Student: How can a small helical binder cover a greasy patch bordered by charged and polar side chains? The target is a segment of clathrin heavy chain.

Target sequence: SGNWEDLVKFLQTARKKARESYVETELIFALAKTNCLAELEEFIHGPNDAHIQQVDDRCYDEKMYEAKLLYNNVSTFGRLASTLVHLGEYQAAVDGARKANSTRTWKEVCFVCVDGKEFRPAQMCSLHIVVHADELEELINYYQDRGYFEELITMLEAALGLERAHMGMFTELAILYSKFKPQKMREHLE

Starting binder: SEEELQEAEDDAVMIAIIYFFKKAKRNGDLTEDEIREKVTEIMREETPEVANPDIIDFILSIILN

Co-folded model of the target and the binder:
Amino acid sequence: SGNWEDLVKFLQTARKKARESYVETELIFALAKTNCLAELEEFIHGPNDAHIQQVDDRCYDEKMYEAKLLYNNVSTFGRLASTLVHLGEYQAAVDGARKANSTRTWKEVCFVCVDGKEFRPAQMCSLHIVVHADELEELINYYQDRGYFEELITMLEAALGLERAHMGMFTELAILYSKFKPQKMREHLE
Amino acid sequence: SEEELQEAEDDAVMIAIIYFFKKAKRNGDLTEDEIREKVTEIMREETPEVANPDIIDFILSIILN
């Protein structure tokens, strides 16, 4: 039927609304969340010709093109991960953070997951953060300040299984065991 | 800036694609192959700046899983 043409018109309207919202507010996800399917029936779309753009090599450099594409992908995945986690799409956000593969993105997704009590995705992100010793204190404080001590212990226990485990992880876990789980402290030292 | 506005517009379209096609799959309205074809087509036409295989495959992974 004509629902495909209607979808394209809806997407063009969503684009226009996002542009308006950006100037006044910050509401990309609100537009997508609220109106995606409710407006499908009102959309009318004529056929569009596909334009095949010829490759133009005025400033040719294939390496420059490849670098530009890679940069756009990393930036795009980072923005998608941030948007997805704030929409409650926690696993998709983790998947996007993996594609972006930046500590900044891992931390943003992790902290929003902790705020939402989504500790399995938070742990997955945390394991990519803790390998950087200079990030460990902030990550631990984020869990501790919110009272998530058991979840922090579980995350650090998983971190000790990493090839890149470092002494800071052992030290912090031992401190937590001494405060909350003395029996586990003995096992940890053995 | 104009680049930031373009990014915001592209992001909104990508999110709309995700939710529309997730619903279509959930309702059985489209086959997996139809979804792959249509998502690719729509992204190339509406968001060419981000319509590369890596981004499209990521969006499809969200829709289909």

Tutor: It has to match both. The target's F77, L80, L84 and L87 offer nonpolar surface, with R79 and E89 nearby. All structures and binding effects here are computed, not measured.

Student: The first round changes the binder's K to R at position 23, E to Q at 45 and D to Q at 54.

Tutor: Only D54 reaches the target, grazing N73 and F77. Predicted binding is about the same, so the starting binder remains the working design. Q54 hydrogen-bonds to target N73, without evident benefit.

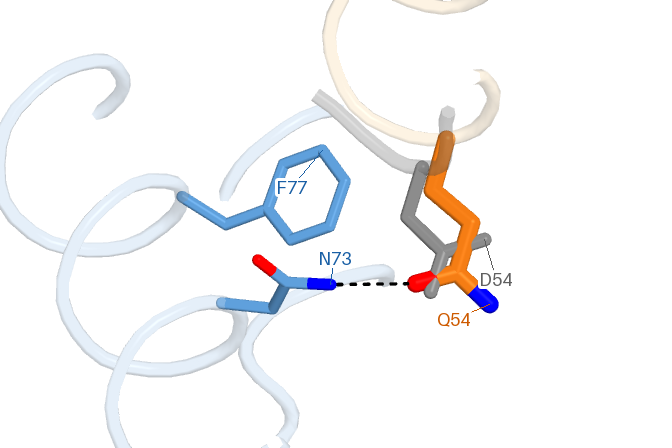
D to Q at 54 beside target N73 and F77, with the old side chain gray, the new orange and target residues blue. Dashes in these pictures mark polar contacts in a single prediction; the text follows the consensus of the predictions, so the two can differ.

Student: What about E to L at 45 with I to Y at 55?

Tutor: E45 has no steady contact, while I55 rests on target T76 and F77. Predicted binding is weaker, and no reliable pose emerges. Tyrosine may be too bulky there.

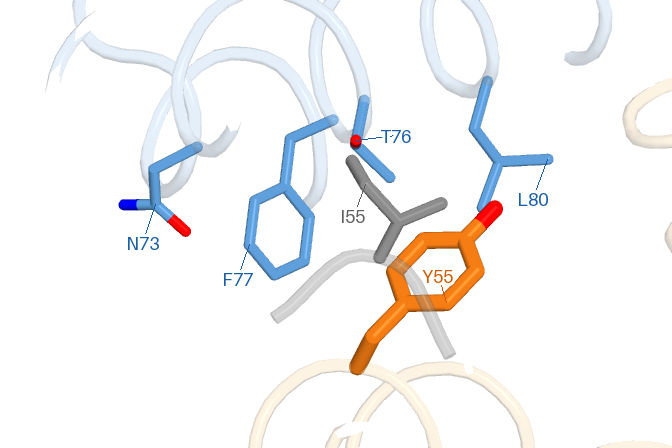
I to Y at 55, near target T76 and F77.

Student: And E to L at 2 with F to V at 58?

Tutor: E2 is free, whereas F58 lies against target F77, L80, L84, D95 and G96. The pair is predicted to destabilize the complex greatly, leaving the pose uncertain. Valine probably cannot fill the ring's space.

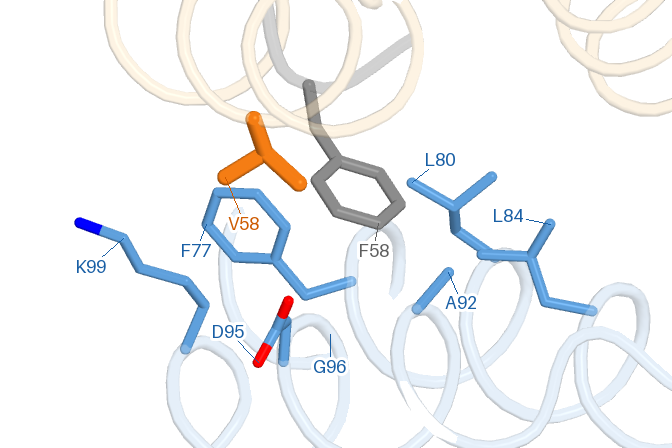
F to V at 58, among target F77, L80 and L84.

Student: Next is E to R at 45 with F to Y at 58.

Tutor: These replace the free glutamate and that same ring. Predicted binding is stronger, and this becomes the working design. Y58 keeps the packing, reaches target K99 and hydrogen-bonds to the backbone of target A92 and G96. R45 only brushes target V8, so the hydroxyl is the likelier cause.

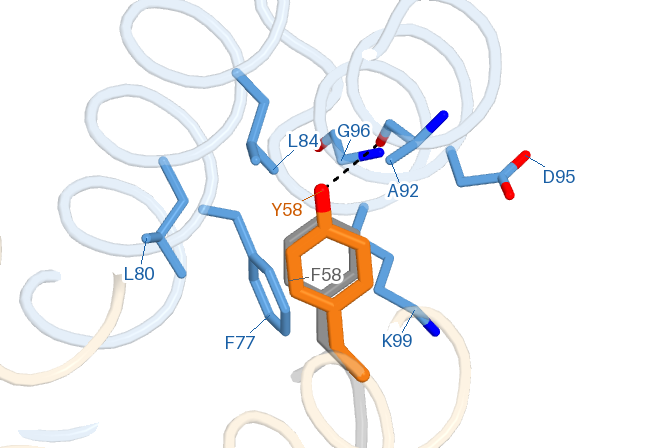
F to Y at 58, with target A92, G96 and K99.

Student: Suppose we make Y to L at 19 and Y to F at 58.

Tutor: Y19 packs against and hydrogen-bonds to target E89, and Y58 holds those backbone bonds. Predicted binding is much weaker. L19 loses steady contact and F58 cannot make the bonds, so both may contribute.

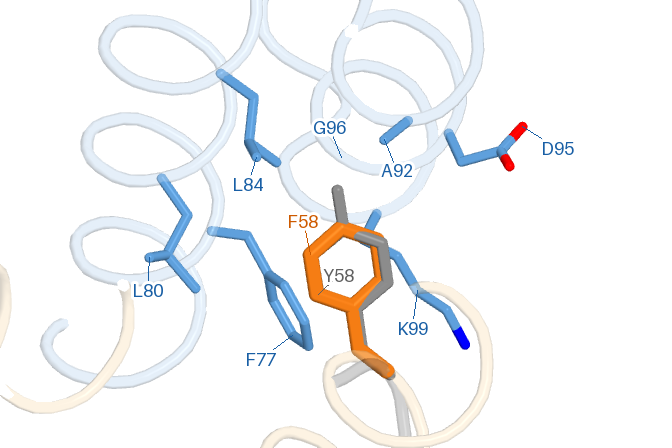
Y to F at 58, near target A92 and G96.

Student: How about D to R at 11 with F to Y at 20?

Tutor: D11 forms a salt bridge with target R79, and F20 touches target L7. This is predicted to destabilize the complex severely, with no dependable pose. Placing arginine opposite arginine plausibly turns attraction into repulsion.

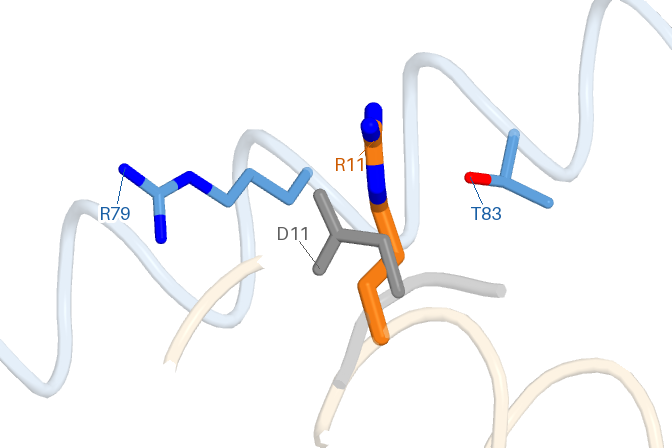
D to R at 11, beside target R79 and T83.

Student: Now E to D at 2, L to G at 30 and Y to R at 58?

Tutor: In the working design E2 pairs with target R19, L30 is free, and Y58 occupies its pocket. Predicted binding is far weaker and the placement unresolved. A flexible, charged arginine probably suits that largely nonpolar pocket poorly.

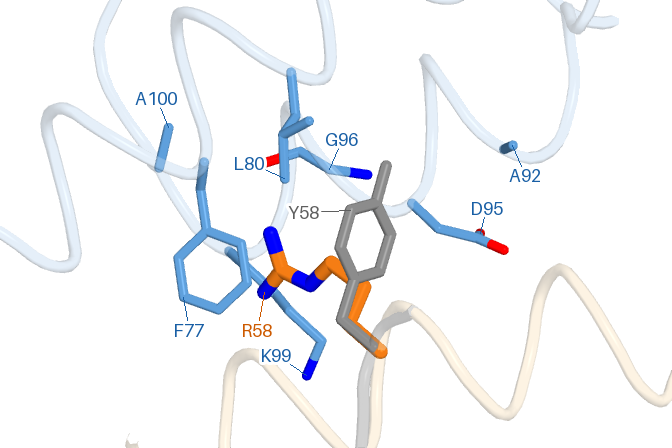
Y to R at 58, laid onto the earlier pose near target F77, L80 and K99.

Student: Take Y to L at 19, D to E at 29 and P to D at 53.

Tutor: Of these, only Y19 touches the target, at E89. The set is predicted to destabilize the complex. The pose shifts and L19 again finds no steady partner, suggesting that a ring serves better, though losing proline could also matter.

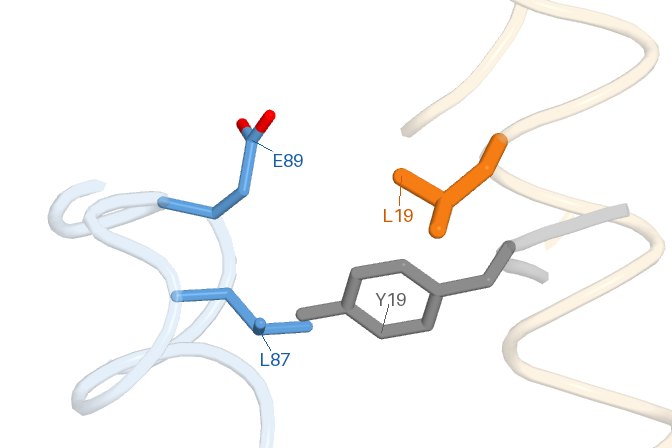
Y to L at 19, near target L87 and E89.

Student: What of D to T at 11 with Y to G at 58?

Tutor: D11 pairs with target R79, while Y58 supplies packing and backbone bonds. Predicted binding is much weaker, without a trustworthy pose. Threonine lacks the charge, and glycine presumably empties the pocket and loosens the helix.

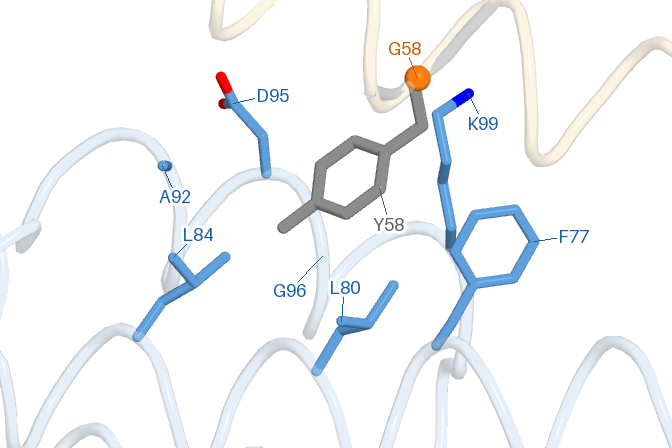
Y to G at 58, laid onto the earlier pose near target F77, L80 and L84.

Student: And F to Y at 20 with Y to F at 58?

Tutor: F20 sits on target L7, and Y58 bonds to the target backbone. Predicted binding is weaker. Y20 moves to target L40 and I44, while F58 keeps most packing but loses the bonds, again hinting that the hydroxyl matters.

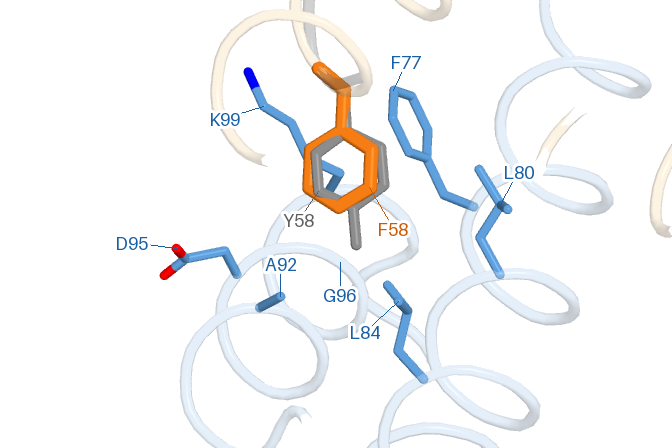
Y to F at 58 near target A92 and G96, with the old binder laid onto the new pose.

Student: Then E to Y at 4 with I to L at 18?

Tutor: E4 touches and hydrogen-bonds to target Y22, and I18 skims target L84. These substitutions are predicted to destabilize the complex. Y4 packs against target Y22 and F29, which may not repay the lost bond. L18 still only skims.

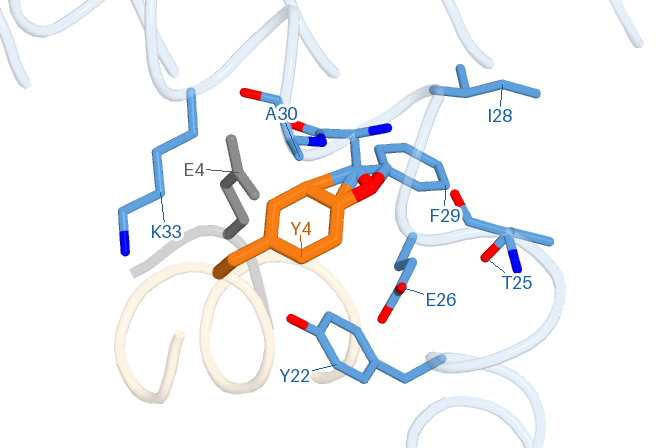
E to Y at 4, near target Y22 and F29.

Student: Consider L to Y at 5, E to D at 7 and I to A at 17.

Tutor: L5 meets target R19 and Y22, E7 pairs with target R79, and I17 touches target L11. Predicted binding is essentially unchanged, so the working design stands. Y5 and D7 keep their partners, and A17's near loss of contact seems tolerated.

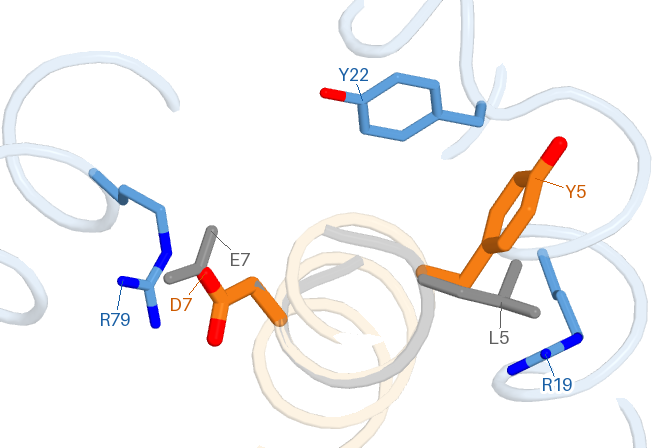
L to Y at 5 and E to D at 7 near target R19, Y22 and R79, with the old binder laid onto the new pose.

Student: What happens with F to V at 20 and E to S at 46?

Tutor: F20 contacts target L7, and E46 has a backbone hydrogen bond with target R15. Predicted binding is weaker. Neither replacement holds a contact, and the shifted binder loses links to target R15, R19 and Y22. Either substitution could be responsible.

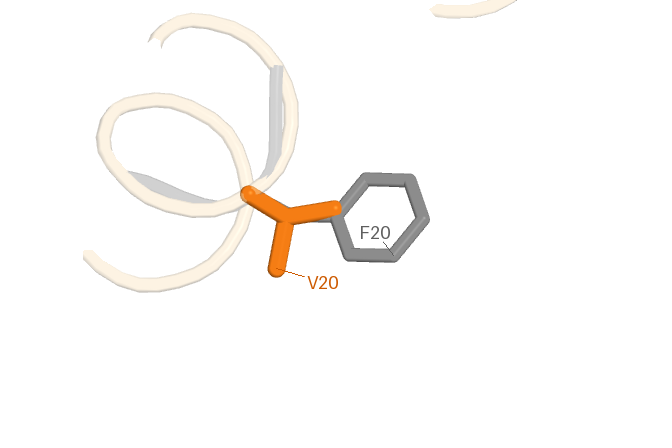
F to V at 20, with the old binder laid onto the new pose and no target residue close enough to draw.

Student: And K to H at 38 with I to H at 55?

Tutor: K38 leans on target W4, and I55 on target T76 and F77. Together they are predicted to destabilize the complex sharply, and no pose is convincing. Like tyrosine, histidine may fit poorly where a branched aliphatic group sat.

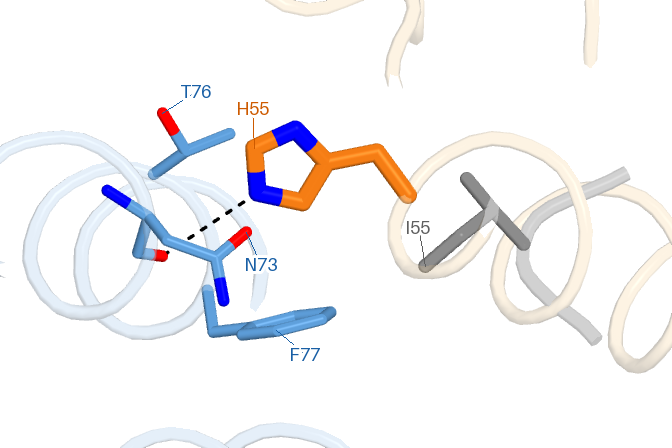
I to H at 55, near target N73, T76 and F77.

Student: Next come Y to F at 19, K to E at 23 and D to W at 54.

Tutor: Y19 bonds to target E89, K23 is free, and D54 touches target F77. The trio is predicted to stabilize the complex and joins the working design. F19 packs on target L87 and E89, W54 reaches target L69, and E23 stays free. Added nonpolar contact may explain it, and the hydroxyl at 19 looks dispensable.

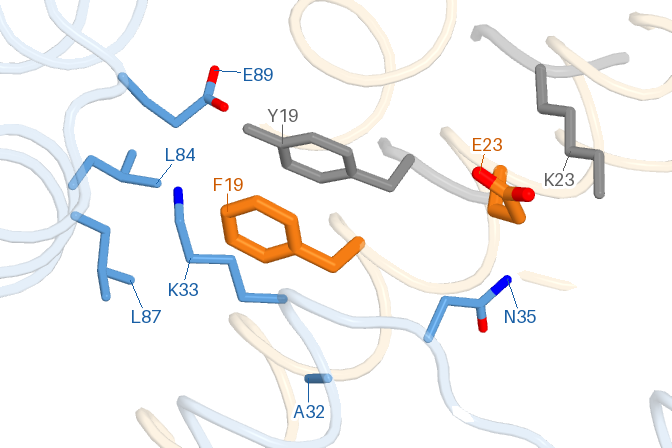
Y to F at 19 and K to E at 23, near target K33, L87 and E89.

Student: How about E to Q at 3 with F to E at 20?

Tutor: E3 has no steady partner, and F20 now touches target N3 and L7. Predicted binding is stronger, so both are carried forward. Neither new residue holds a contact. The pose shifts, returning Y58 to target L84 while shedding links to target R15, R19 and Y22. These contacts don't clearly explain the gain.

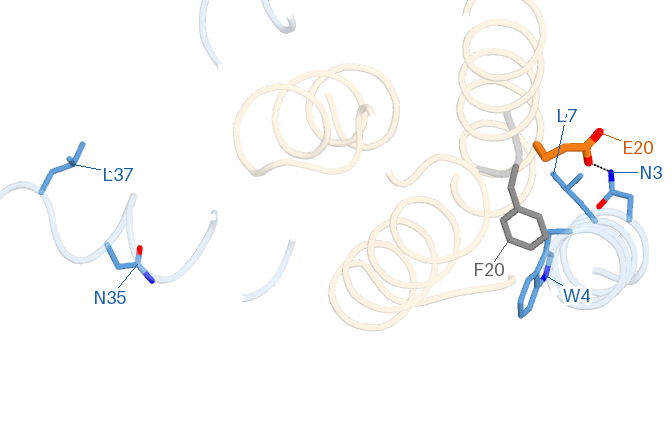
F to E at 20, near target N3, W4 and L7.

Student: What about A to V at 16 with K to R at 38?

Tutor: Neither steadily touches the target now. Predicted binding is far weaker, with no reliable pose. Contacts offer no explanation, though valine might disturb its helix.

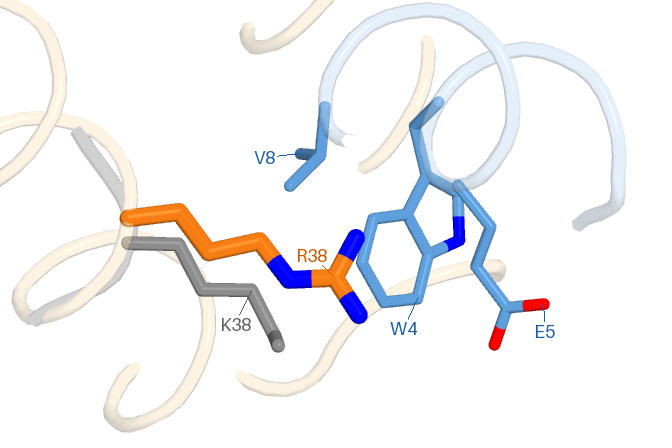
K to R at 38, laid onto the earlier pose near target W4, E5 and V8.

Student: And L to N at 30 with I to F at 62?

Tutor: L30 makes no steady contact, and I62 rests on target A92. The pair is predicted to destabilize the complex greatly. F62 still meets A92, but the binder shifts, breaking K22's salt bridge to target E89 and backbone hydrogen bonds involving target N72 and G96. The larger ring may push it out of register.

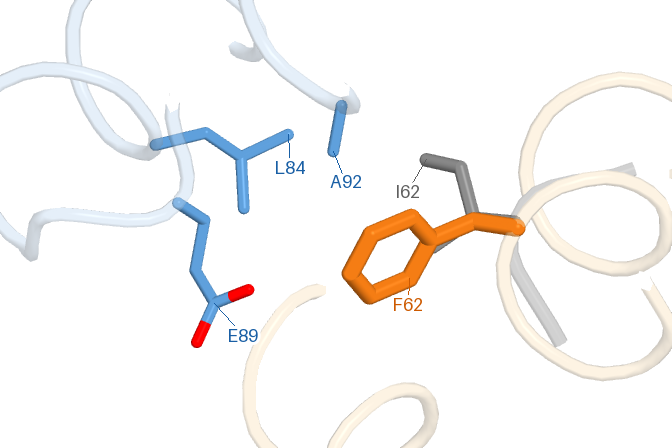
I to F at 62, near target L84, E89 and A92.

Student: Which design is best overall?

Tutor: The working design from round 16, whose predicted binding is much stronger than the starting binder's.

Final binder: SEQELQEAEDDAVMIAIIFEFKEAKRNGDLTEDEIREKVTEIMRRETPEVANPWIIDYILSIILN

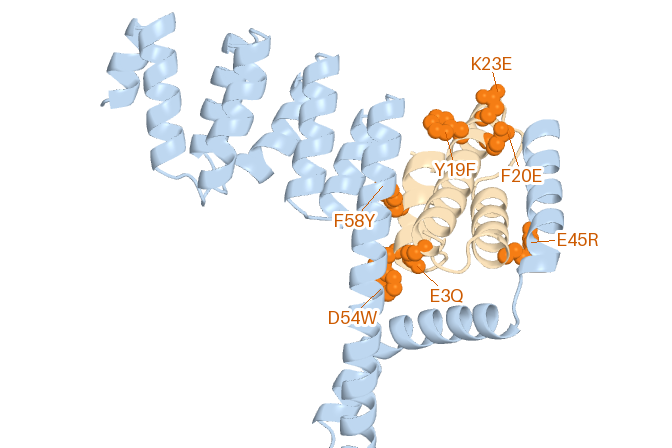
The final complex, with the target pale blue, the binder pale orange and side chains that differ from the start as orange spheres.

Student: So what does this target want?

Tutor: The predictions favor tyrosine at binder position 58, its ring against target F77, L80 and L84 and its hydroxyl reaching the backbone. Binder M14, I15, I55 and I62 extend the nonpolar face, with aromatic rings at 19 and 54. Acids at 7 and 11 pair with target R79, and binder K22 with target E89.

The predictions disfavor small or charged residues at 58, rings at 55 or 62, leucine at 19 and losing the acid at 11. Each was changed alongside other positions, so these individual preferences remain inferences.